Reading a Binding Site on a Bacteroidota ATPase, One Substitution at a Time

How should a binder greet a phenylalanine that sits in a loop, with a lysine and an aspartate close at hand? That residue belongs to our target, an ATPase from Bacteroidota, possibly only one domain of it. Everything said here about structure and binding comes out of models, and experiments could well disagree.

The target's sequence: MSEKNRGSLYQLTDPYSLFYLKFIKNSKASGQGAWLAQIDHPKWRAWSGYAYEYTCRYHIGNIKKHLGIAGVYTEVSAWRSGQQKTNAQIDLVIDRRDRIVHLCEIKFSQKIFAINKPYAEKLQNKLTAFRQETGTKKSLFITFITTFGLKKNQYSMRLVQSELDMAALFD

The binder we start from, a small protein of 67 residues: GRRRRDDDRAARLYAQLYILLMAVRPSYRMYRSDDDDDDEDEEVRERAKKIYKKAKKFAESLLAERR

Folding the sequences together gives this model.
């Protein structure tokens, strides 16, 4: 199952052109740091998230290698719940023939990413929705792909089976 | 052909990645409100350097295969 509902703007224009239009074309500041001033701005975070998801999909071979499944047949997709009130979405699904599905969360974060309680509950809801709607009997592994790693805490230790950082994409 | 277009997309993708990596470099000071002695910030700096080096090497090898 694959669903893309992210908004047509990002699909019509490559991420570099979007970055140029959002941050460079209309900048009034002439210094090299003007767009860095916007690094925490919501539009920068939306763009960087899209670019990082695209980068991860391009490097799927390295992701599989890191997970130890380079020789395993997989089907790779994104997923969105078909039930409107659930509103669950999974950035990357790696469906393995050997009875495991990686439900991947892709996070471009400027810090080591930390799972908090509300986010842990959201992850549990995603697992429930995915199993219920797909009917899969496979084991579901929550897998994080972050920029700088995943902070170990009670939530990550309980919920997350695999993680990689951005360096793994370029091996 | 199709391969040439895919290579052009890859080059643009790595330019985007380069820009992303510049945004997370440890020399970003203008909006820093925290101390620069934070151990977590130093770990992030070291990881960012590693990521930048690997991503740059990959992008250079990709561009060297283009003629």

The phenylalanine is Phe148, and its charged neighbors are Lys151 and Asp165. The binder meets the target with two helices. On helix 1, Leu13, Leu17, Ile19, Leu20, Ala23 and Val24 look toward a largely aromatic surface that includes the target's Trp44, Trp47, Tyr58, Phe108 and Phe170. On helix 2, Val44, Arg47, Ala48 and Ile51 gather around Phe148, while Glu40 and Lys54 form salt bridges with the target's Lys151 and Asp171. Which of these side chains can change? We test each mutant against the incumbent, the best design so far.

1. Take two positions on helix 1. The binder's Ala10 has no lasting contact with the target, and Leu17 rests against Phe170. If the binder carried A10M and L17W, would its binding to the target get stronger? No, the prediction is that binding would stay about the same, so the incumbent remains the starting design. Met10 still finds no partner. Trp17 keeps Phe170 and adds Tyr58 and His59, while the whole binder shifts a little. The larger aromatic ring probably explains the wider reach, but the extra contact seems to buy nothing.

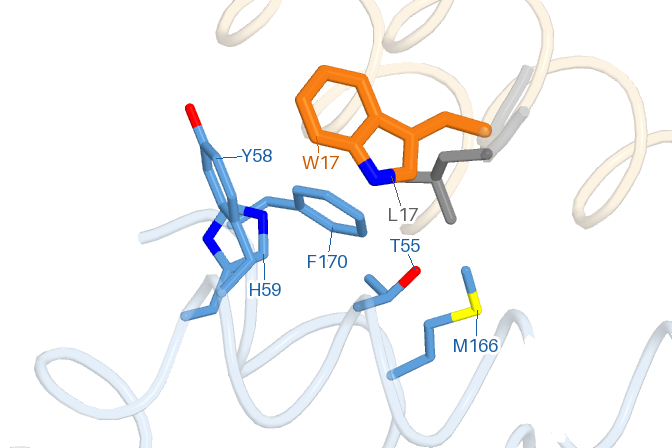
Close-up of L17W, with the old side chain gray, the new one orange, and the target's Tyr58, His59 and Phe170 among the residues in blue. Each close-up shows one of several predicted models, with close polar atoms joined by dashes; the description keeps to bonds found in a majority of the models.

2. Ala23, on helix 1, touches the target's Trp44. Arg47, on helix 2, does more: its side chain hydrogen-bonds to the backbone of Phe148, lies against that ring, and forms a salt bridge with Asp165. What happens to binding if we go with A23Y and R47D? It gets far weaker, by prediction, and the incumbent stays. The model finds no dependable placement for this mutant, so new contacts cannot be read. One likely reason is charge, since Asp47 would face the target's Asp165, like against like. The much larger Tyr23 could also contribute, and nothing here separates the two.

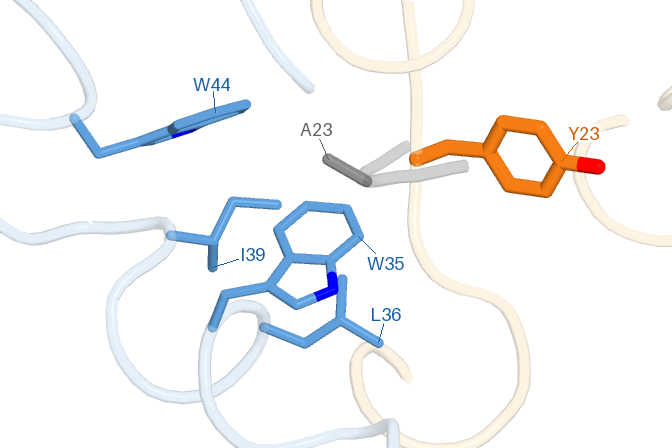
Close-up of A23Y laid onto the earlier design's pose, with the target's Trp35, Leu36, Ile39 and Trp44.

3. Would you expect L13F and E43D to help this binder engage the target? Leu13 sits on helix 1 against Tyr58, and Glu43 sits on helix 2 against Ile112. No, the pair is predicted to hinder engagement, and the incumbent is kept. Again the model gives no trustworthy position for the new side chains. Both substitutions preserve the general character of the residue and alter its size, so a poorer fit is a reasonable guess, though the contacts cannot confirm it.

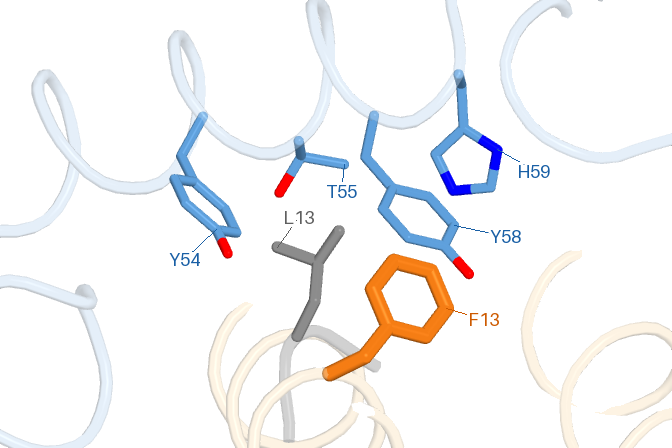
Close-up of L13F, with the target's Tyr54, Thr55, Tyr58 and His59.

4. Now return to Arg47, with its hold on Phe148 and Asp165, and pair it with Pro26, a helix 1 residue that has no lasting contact. Does the combination of P26A and R47K leave binding intact? Yes, and it is predicted to improve it. Lys47 keeps the hydrogen bond to the backbone of Phe148, the contact with its ring and the salt bridge with Asp165, presumably because it keeps the positive charge. Ala26 just reaches Leu36. The binder shifts: Leu20 gains Tyr52, Ser27 gains a hydrogen bond to Gln110 and contact with Phe148, and Lys54 loses Ala167. The gain belongs to the pair, and both substitutions pass into the new incumbent.

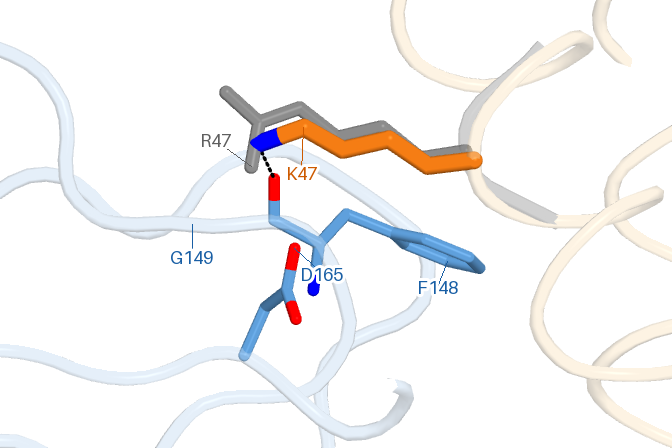
Close-up of R47K, with the target's Phe148, Gly149 and Asp165.

5. Rank I19L, E40R, A48L and F58A, taken together, against the incumbent: which binds the target more strongly? In the incumbent, Ile19 lies among the target's Phe19, Trp44 and Trp47. On helix 2, Glu40 touches Ile112 and pairs with Lys151, Ala48 meets Phe148, and Phe58 meets Tyr58, His59 and Phe170. The incumbent is predicted to bind far more strongly, and it stays. No reliable pose emerges for the mutant. Arg40 would set a positive charge near Lys151, and Ala58 would give up an aromatic ring among aromatic neighbors. Either could hurt, but four simultaneous changes hide the culprit.

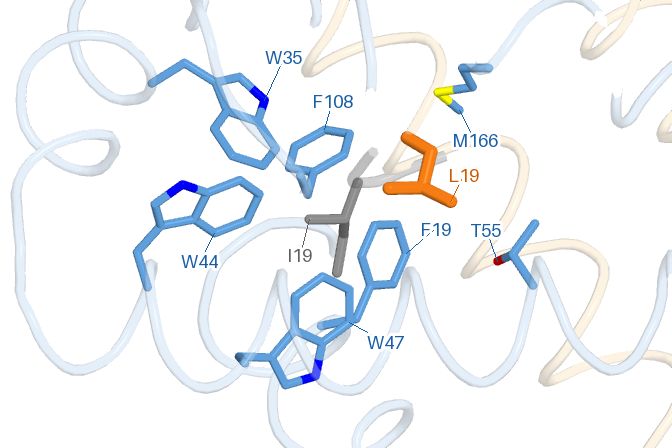
Close-up of I19L laid onto the earlier design's pose, with the target's Phe19, Trp35, Trp44 and Trp47 among the residues drawn.

6. I would like to ask, if you don't mind, whether L20E, R29Q, V44A and F58Y are bad news for the binding of the binder. Leu20 is surrounded by the target's Ser48, Ala51, Tyr52 and Phe108, and Arg29 leans on Gln32. Val44 touches Ile112 and Phe148, and Phe58 has the same three partners as before. Yes, it's very bad news, by prediction, and the incumbent stands. The model cannot settle the mutant on the target. Glu20 is a natural suspect, because it brings a charge into a mostly nonpolar setting, but it does not act alone here.

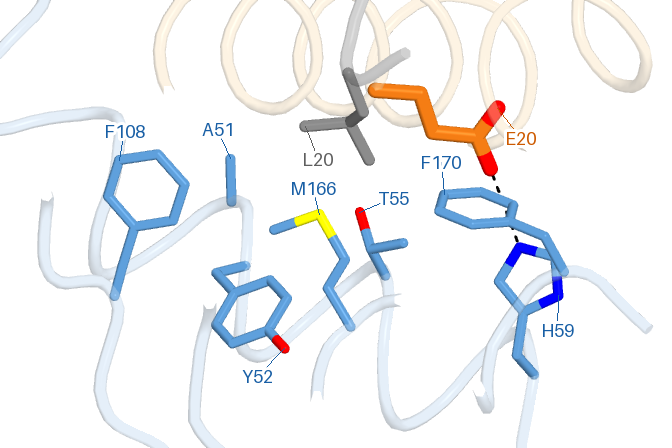
Close-up of L20E, with the target's Ala51, Tyr52, Phe108 and Met166 among the residues drawn.

7. If the binder carried I19W, V24I, E40Q and V44F, would its binding to the target get stronger? We have met three of these residues: Ile19 among Phe19, Trp44 and Trp47, Glu40 with Ile112 and Lys151, and Val44 with Ile112 and Phe148. The fourth, Val24 on helix 1, touches Phe108 and Phe148. No, binding is predicted to weaken severely instead, and the incumbent remains. Once more there is no pose to trust. Trp19 and Phe44 are much larger than the residues they replace, so crowding is plausible, but the set cannot be untangled.

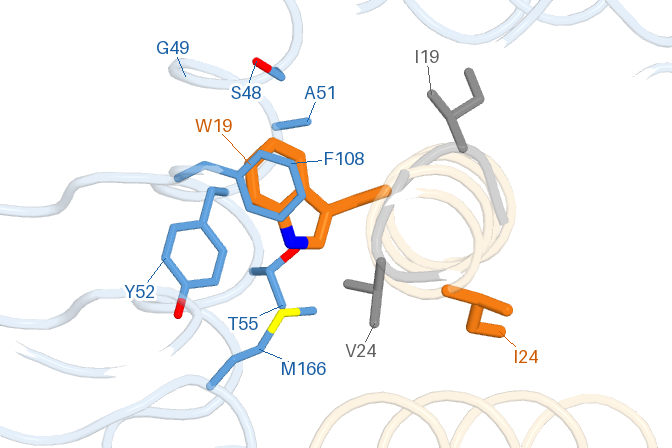
Close-up of I19W and V24I laid onto the earlier design's pose, with the target's Ala51, Tyr52, Phe108 and Met166 among the residues drawn.

8. Leu17 still rests against Phe170, and its neighbor Tyr18 has no steady partner on the target. What happens to binding if we go with L17E and Y18R? Binding gets weaker, the model predicts, and the incumbent is unchanged. Glu17 gains a hydrogen bond to His59 and still touches Phe170, while Arg18 finds nothing. Elsewhere Ile19 gains Tyr16 and Lys54 gains Ala167. So contacts are added and the prediction still falls. Perhaps a charged side chain is simply a poor companion for the ring of Phe170.

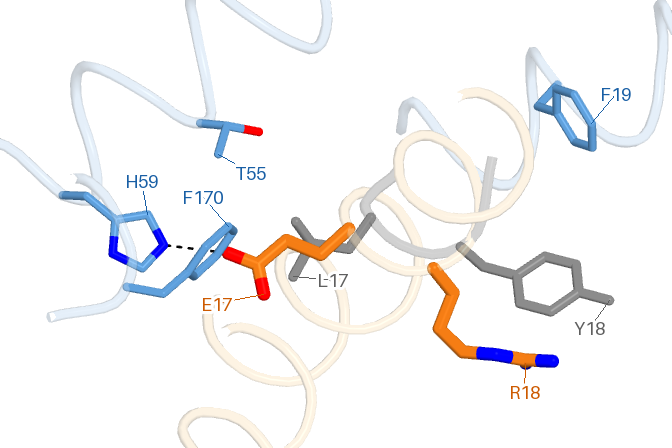
Close-up of L17E and Y18R, with the target's Phe19, Thr55, His59 and Phe170.

9. Would you expect L20H and V24W to help this binder engage the target? Leu20 holds Ser48, Ala51, Tyr52 and Phe108, and Val24 holds Phe108 and Phe148. No, they should hinder engagement, according to the prediction, and the incumbent stays. The mutant adopts a different pose, in which His20 lies against the target's Ile24 and Trp24 has no lasting contact at all. Histidine is more polar than leucine and tryptophan far bulkier than valine, so neither seems likely to fit the old surroundings.

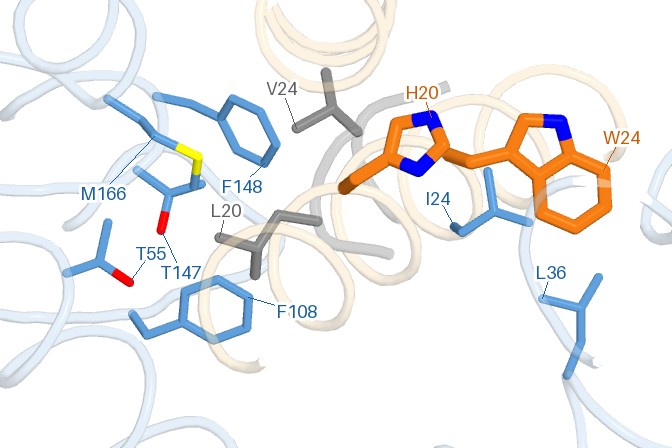
Close-up of L20H and V24W, with the target's Ile24, Leu36, Phe108 and Phe148 among the residues drawn.

10. Does the pairing of R25L and E40Y leave binding intact? Arg25, on helix 1, only grazes Gln32, whereas Glu40 has Ile112 and its salt bridge with Lys151. No, the pairing is predicted to impair binding, and the incumbent holds. Leu25 gains Phe148. Tyr40 keeps Ile112 but, being uncharged, loses the salt bridge. The binder also shifts, so that Gln16 leaves Ala51, and both Ile19 and Ala23 leave Trp44. Those lost nonpolar contacts may cost more than Leu25 gains.

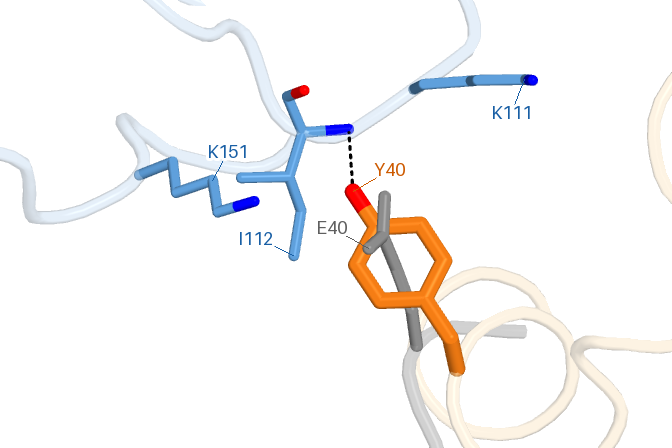
Close-up of E40Y, with the target's Lys111, Ile112 and Lys151.

11. Rank A15D and Y18N against the incumbent: which binds the target more strongly? Both positions are on helix 1. Ala15 touches Tyr16, and Tyr18 has no steady contact. The mutant is predicted to bind more strongly, and it becomes the incumbent, with A15D and Y18N added to P26A and R47K. Yet neither Asp15 nor Asn18 has a lasting partner. What appears instead is a hydrogen bond from the backbone of Arg9 to Tyr54, and contact between Arg12 and Tyr50. These may account for the gain, but the new side chains themselves do not explain it.

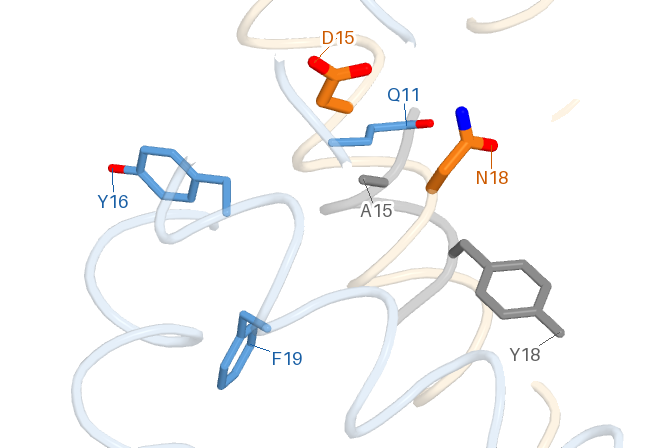
Close-up of A15D and Y18N, with the target's Gln11, Tyr16 and Phe19.

12. I would like to ask, if you don't mind, whether R4Y and E40D are bad news for the binding of the binder. Arg4, early in helix 1, touches nothing, and Glu40 still has Ile112 and Lys151. Neither good nor bad, says the prediction, and the incumbent stays as it is. Tyr4 touches nothing either. Asp40 loses both of its partners, probably because it is shorter than glutamate. The salt bridge with Lys151, then, looks less essential than we might suppose, unless Tyr4 quietly compensates.

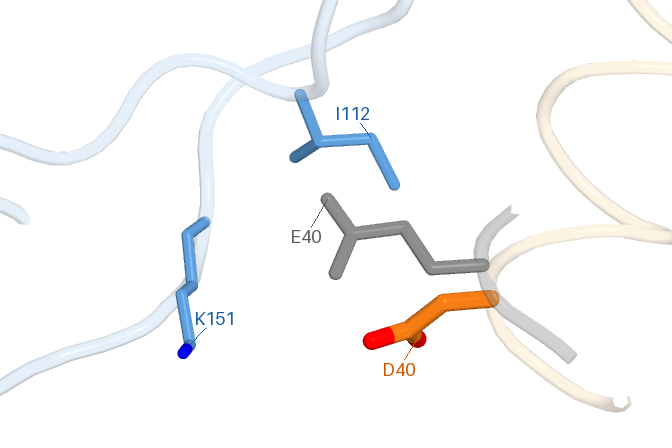
Close-up of E40D, with the target's Ile112 and Lys151.

13. Leu21, on helix 1, only brushes Met166, while Lys54, on helix 2, forms a salt bridge with Asp171. If the binder carried L21I and K54W, would its binding to the target get stronger? No, it is predicted to weaken greatly instead, and the incumbent stays. Trp54 lies against Ala167, Phe170 and Asp171, which is more contact than lysine had, but it has no charge to offer Asp171. That may be the reason, though Ile21 loses its slight contact, and Arg12 loses Tyr50 even as Asp15 gains Tyr16.

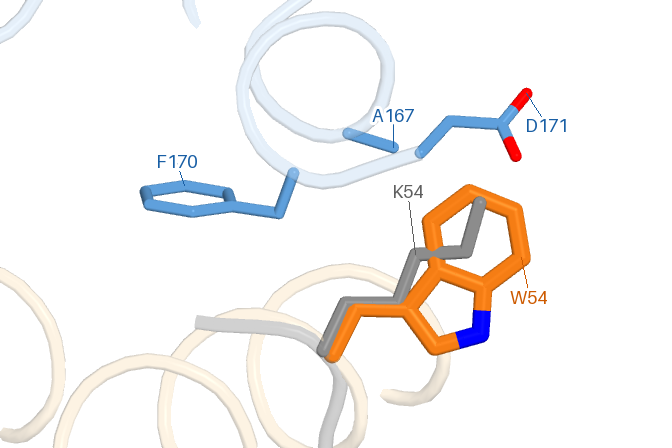
Close-up of K54W, with the target's Ala167, Phe170 and Asp171.

14. What happens to binding if we go with V24I and I51Q? Val24 touches Phe108 and Phe148. Ile51, on helix 2, touches Thr147, Phe148, Met166 and Ala167. Binding gets far weaker, by prediction, and the incumbent remains. The model offers no pose worth reading. Gln51 would place a polar side chain among mostly nonpolar neighbors, which is the likelier problem, but Ile24 comes along with it and cannot be cleared.

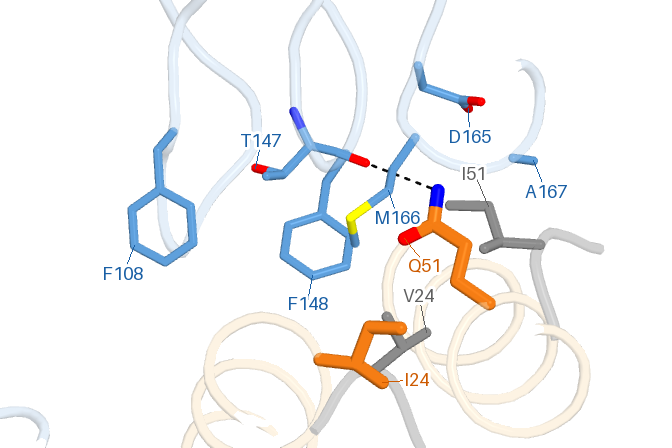
Close-up of I51Q and V24I, with the target's Phe108, Phe148, Met166 and Ala167 among the residues drawn.

15. Would you expect L20G, Y28L, K47A and K50I to help this binder engage the target? Leu20 now reaches Trp47 as well as Ser48, Ala51, Tyr52 and Phe108. Tyr28 touches nothing, Lys47 holds Phe148 and Asp165, and Lys50 meets Ala167. No, they should hinder engagement badly, the model predicts, and the incumbent stays. No dependable pose is found. Glycine has no side chain to replace leucine's contacts, and alanine has no charge for Asp165, so both are suspects and neither is isolated.

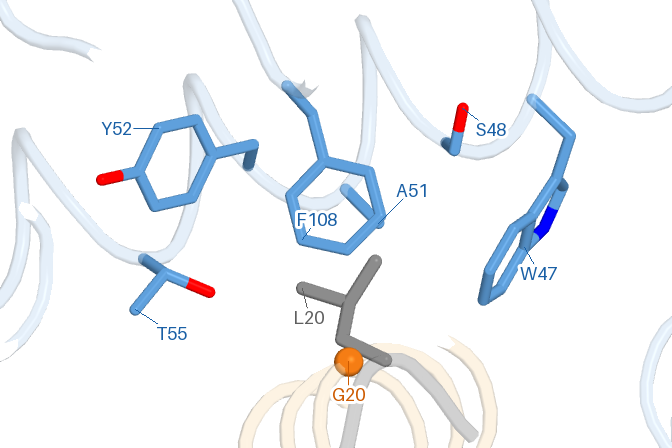
Close-up of L20G laid onto the earlier design's pose, with the target's Trp47, Ala51, Tyr52 and Phe108 among the residues drawn.

16. Does the set A10E, A23R, V44I and R66K leave binding intact? Ala10 grazes Tyr58, Ala23 touches Trp44 and Phe108, Val44 touches Ile112 and Phe148, and Arg66 touches nothing. No, the set is predicted to impair binding, and the incumbent stays. Arg23 is busy: its side chain hydrogen-bonds to the backbone of Ile39 and to Ser48 and Gln110, and it lies against Arg45 and Phe108. Ile44 adds Lys111, while Glu10 and Lys66 find nothing. But the binder shifts, Arg12 loses Tyr50, and Ile19 loses Trp44. Bringing a large, charged residue beside the target's own Arg45 may be part of the cost.

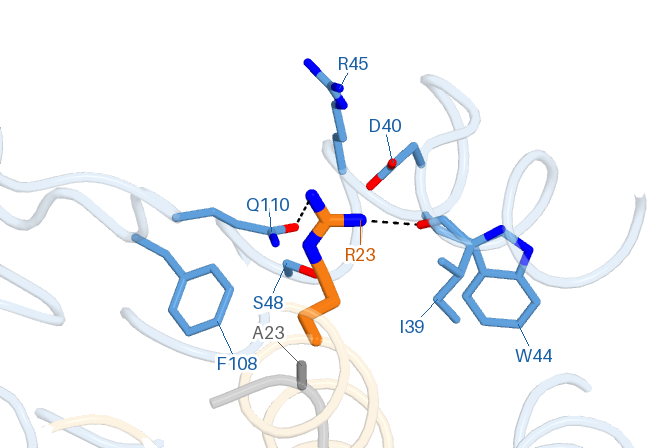
Close-up of A23R, with the target's Ile39, Arg45, Ser48 and Gln110 among the residues drawn.

17. Rank M22A and Y28I against the incumbent: which binds the target more strongly? Met22 grazes Trp35, and Tyr28 has no steady contact. The incumbent is predicted to bind more strongly, so it stays. Ala22 only brushes Ile24 and Leu36, and Ile28 touches nothing. After a shift, Leu20 gains Met166 and the side chain of Tyr31 hydrogen-bonds to the backbone of Gln110, but Arg12 loses its hydrogen bond to Tyr50 and Gln16 loses Trp47. Those losses may outweigh the gains.

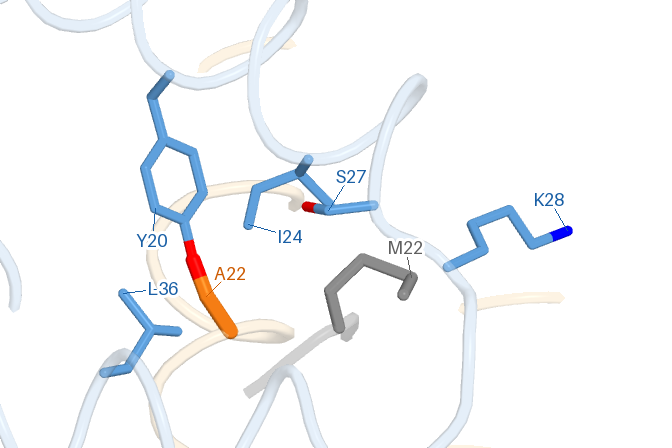
Close-up of M22A, with the target's Tyr20, Ile24 and Leu36 among the residues drawn.

18. I would like to ask, if you don't mind, whether L13E, Q16L, S27I and R29E are bad news for the binding of the binder. All four lie on helix 1. Leu13 touches Tyr54, Thr55 and Tyr58, Gln16 touches Trp47 and Ala51, Ser27 grazes Gln110, and Arg29 touches nothing. No, it's good news, by prediction, and all four enter the incumbent. Glu13 hydrogen-bonds to Thr55 and His59, Leu16 adds Tyr54, Ile27 meets Gln110 and Phe148, and Glu29 grazes Gln32. Val24 loses Phe148. Polarity now seems better matched to the surroundings, although no single substitution can claim the credit.

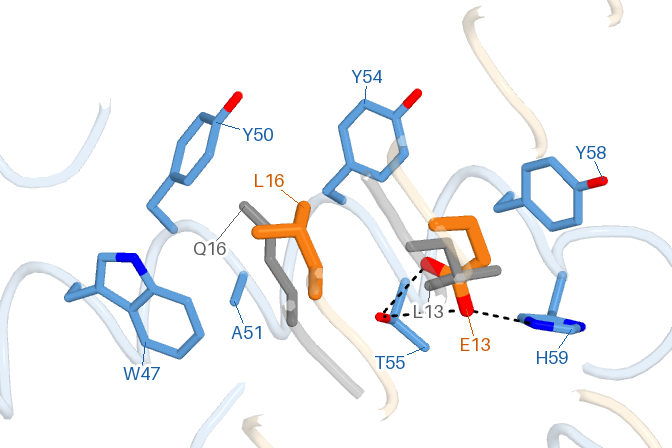
Close-up of L13E and Q16L, with the target's Trp47, Ala51, Thr55 and His59 among the residues drawn.

That last mutant is the best design overall, predicted to bind far more strongly than the starting one. It differs by L13E, A15D, Q16L, Y18N, P26A, S27I, R29E and R47K, and its sequence reads: GRRRRDDDRAAREYDLLNILLMAVRAIYEMYRSDDDDDDEDEEVREKAKKIYKKAKKFAESLLAERR

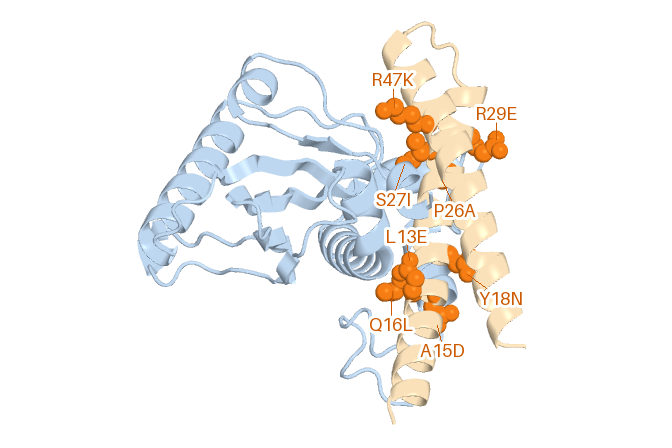
The whole final complex, with the target in pale blue, the binder in pale orange, and the side chains that differ from the start shown as orange spheres.

So what does this target want from a binder? Along helix 1, the predictions favor nonpolar side chains facing the aromatic surface: leucine at 16, 17 and 20, isoleucine at 19, valine at 24, and a small alanine at 23. Every replacement tried at 19, 20, 23 and 24 belongs to a losing mutant, though always in company. Position 17 tolerates tryptophan but apparently not glutamate. Position 13 is where polarity seems welcome, with glutamate reaching Thr55 and His59.

On helix 2, the predictions favor a positive charge at 47, where arginine and lysine both hold Phe148 and Asp165, while aspartate and alanine appear only in failing sets. They also favor valine at 44, isoleucine at 51, lysine at 54 and phenylalanine at 58, again with the doubt that shared substitutions leave. Glutamate at 40 suits Lys151, yet aspartate does about as well without the contact.

What should you avoid? Chiefly, by these predictions, charge or polarity set among the nonpolar neighbors of 20 and 51, bulk at 19, 23 and 24, and the belief that more contacts always mean stronger binding. Trp54 and Arg23 both gain contacts, and both belong to mutants predicted to bind less well.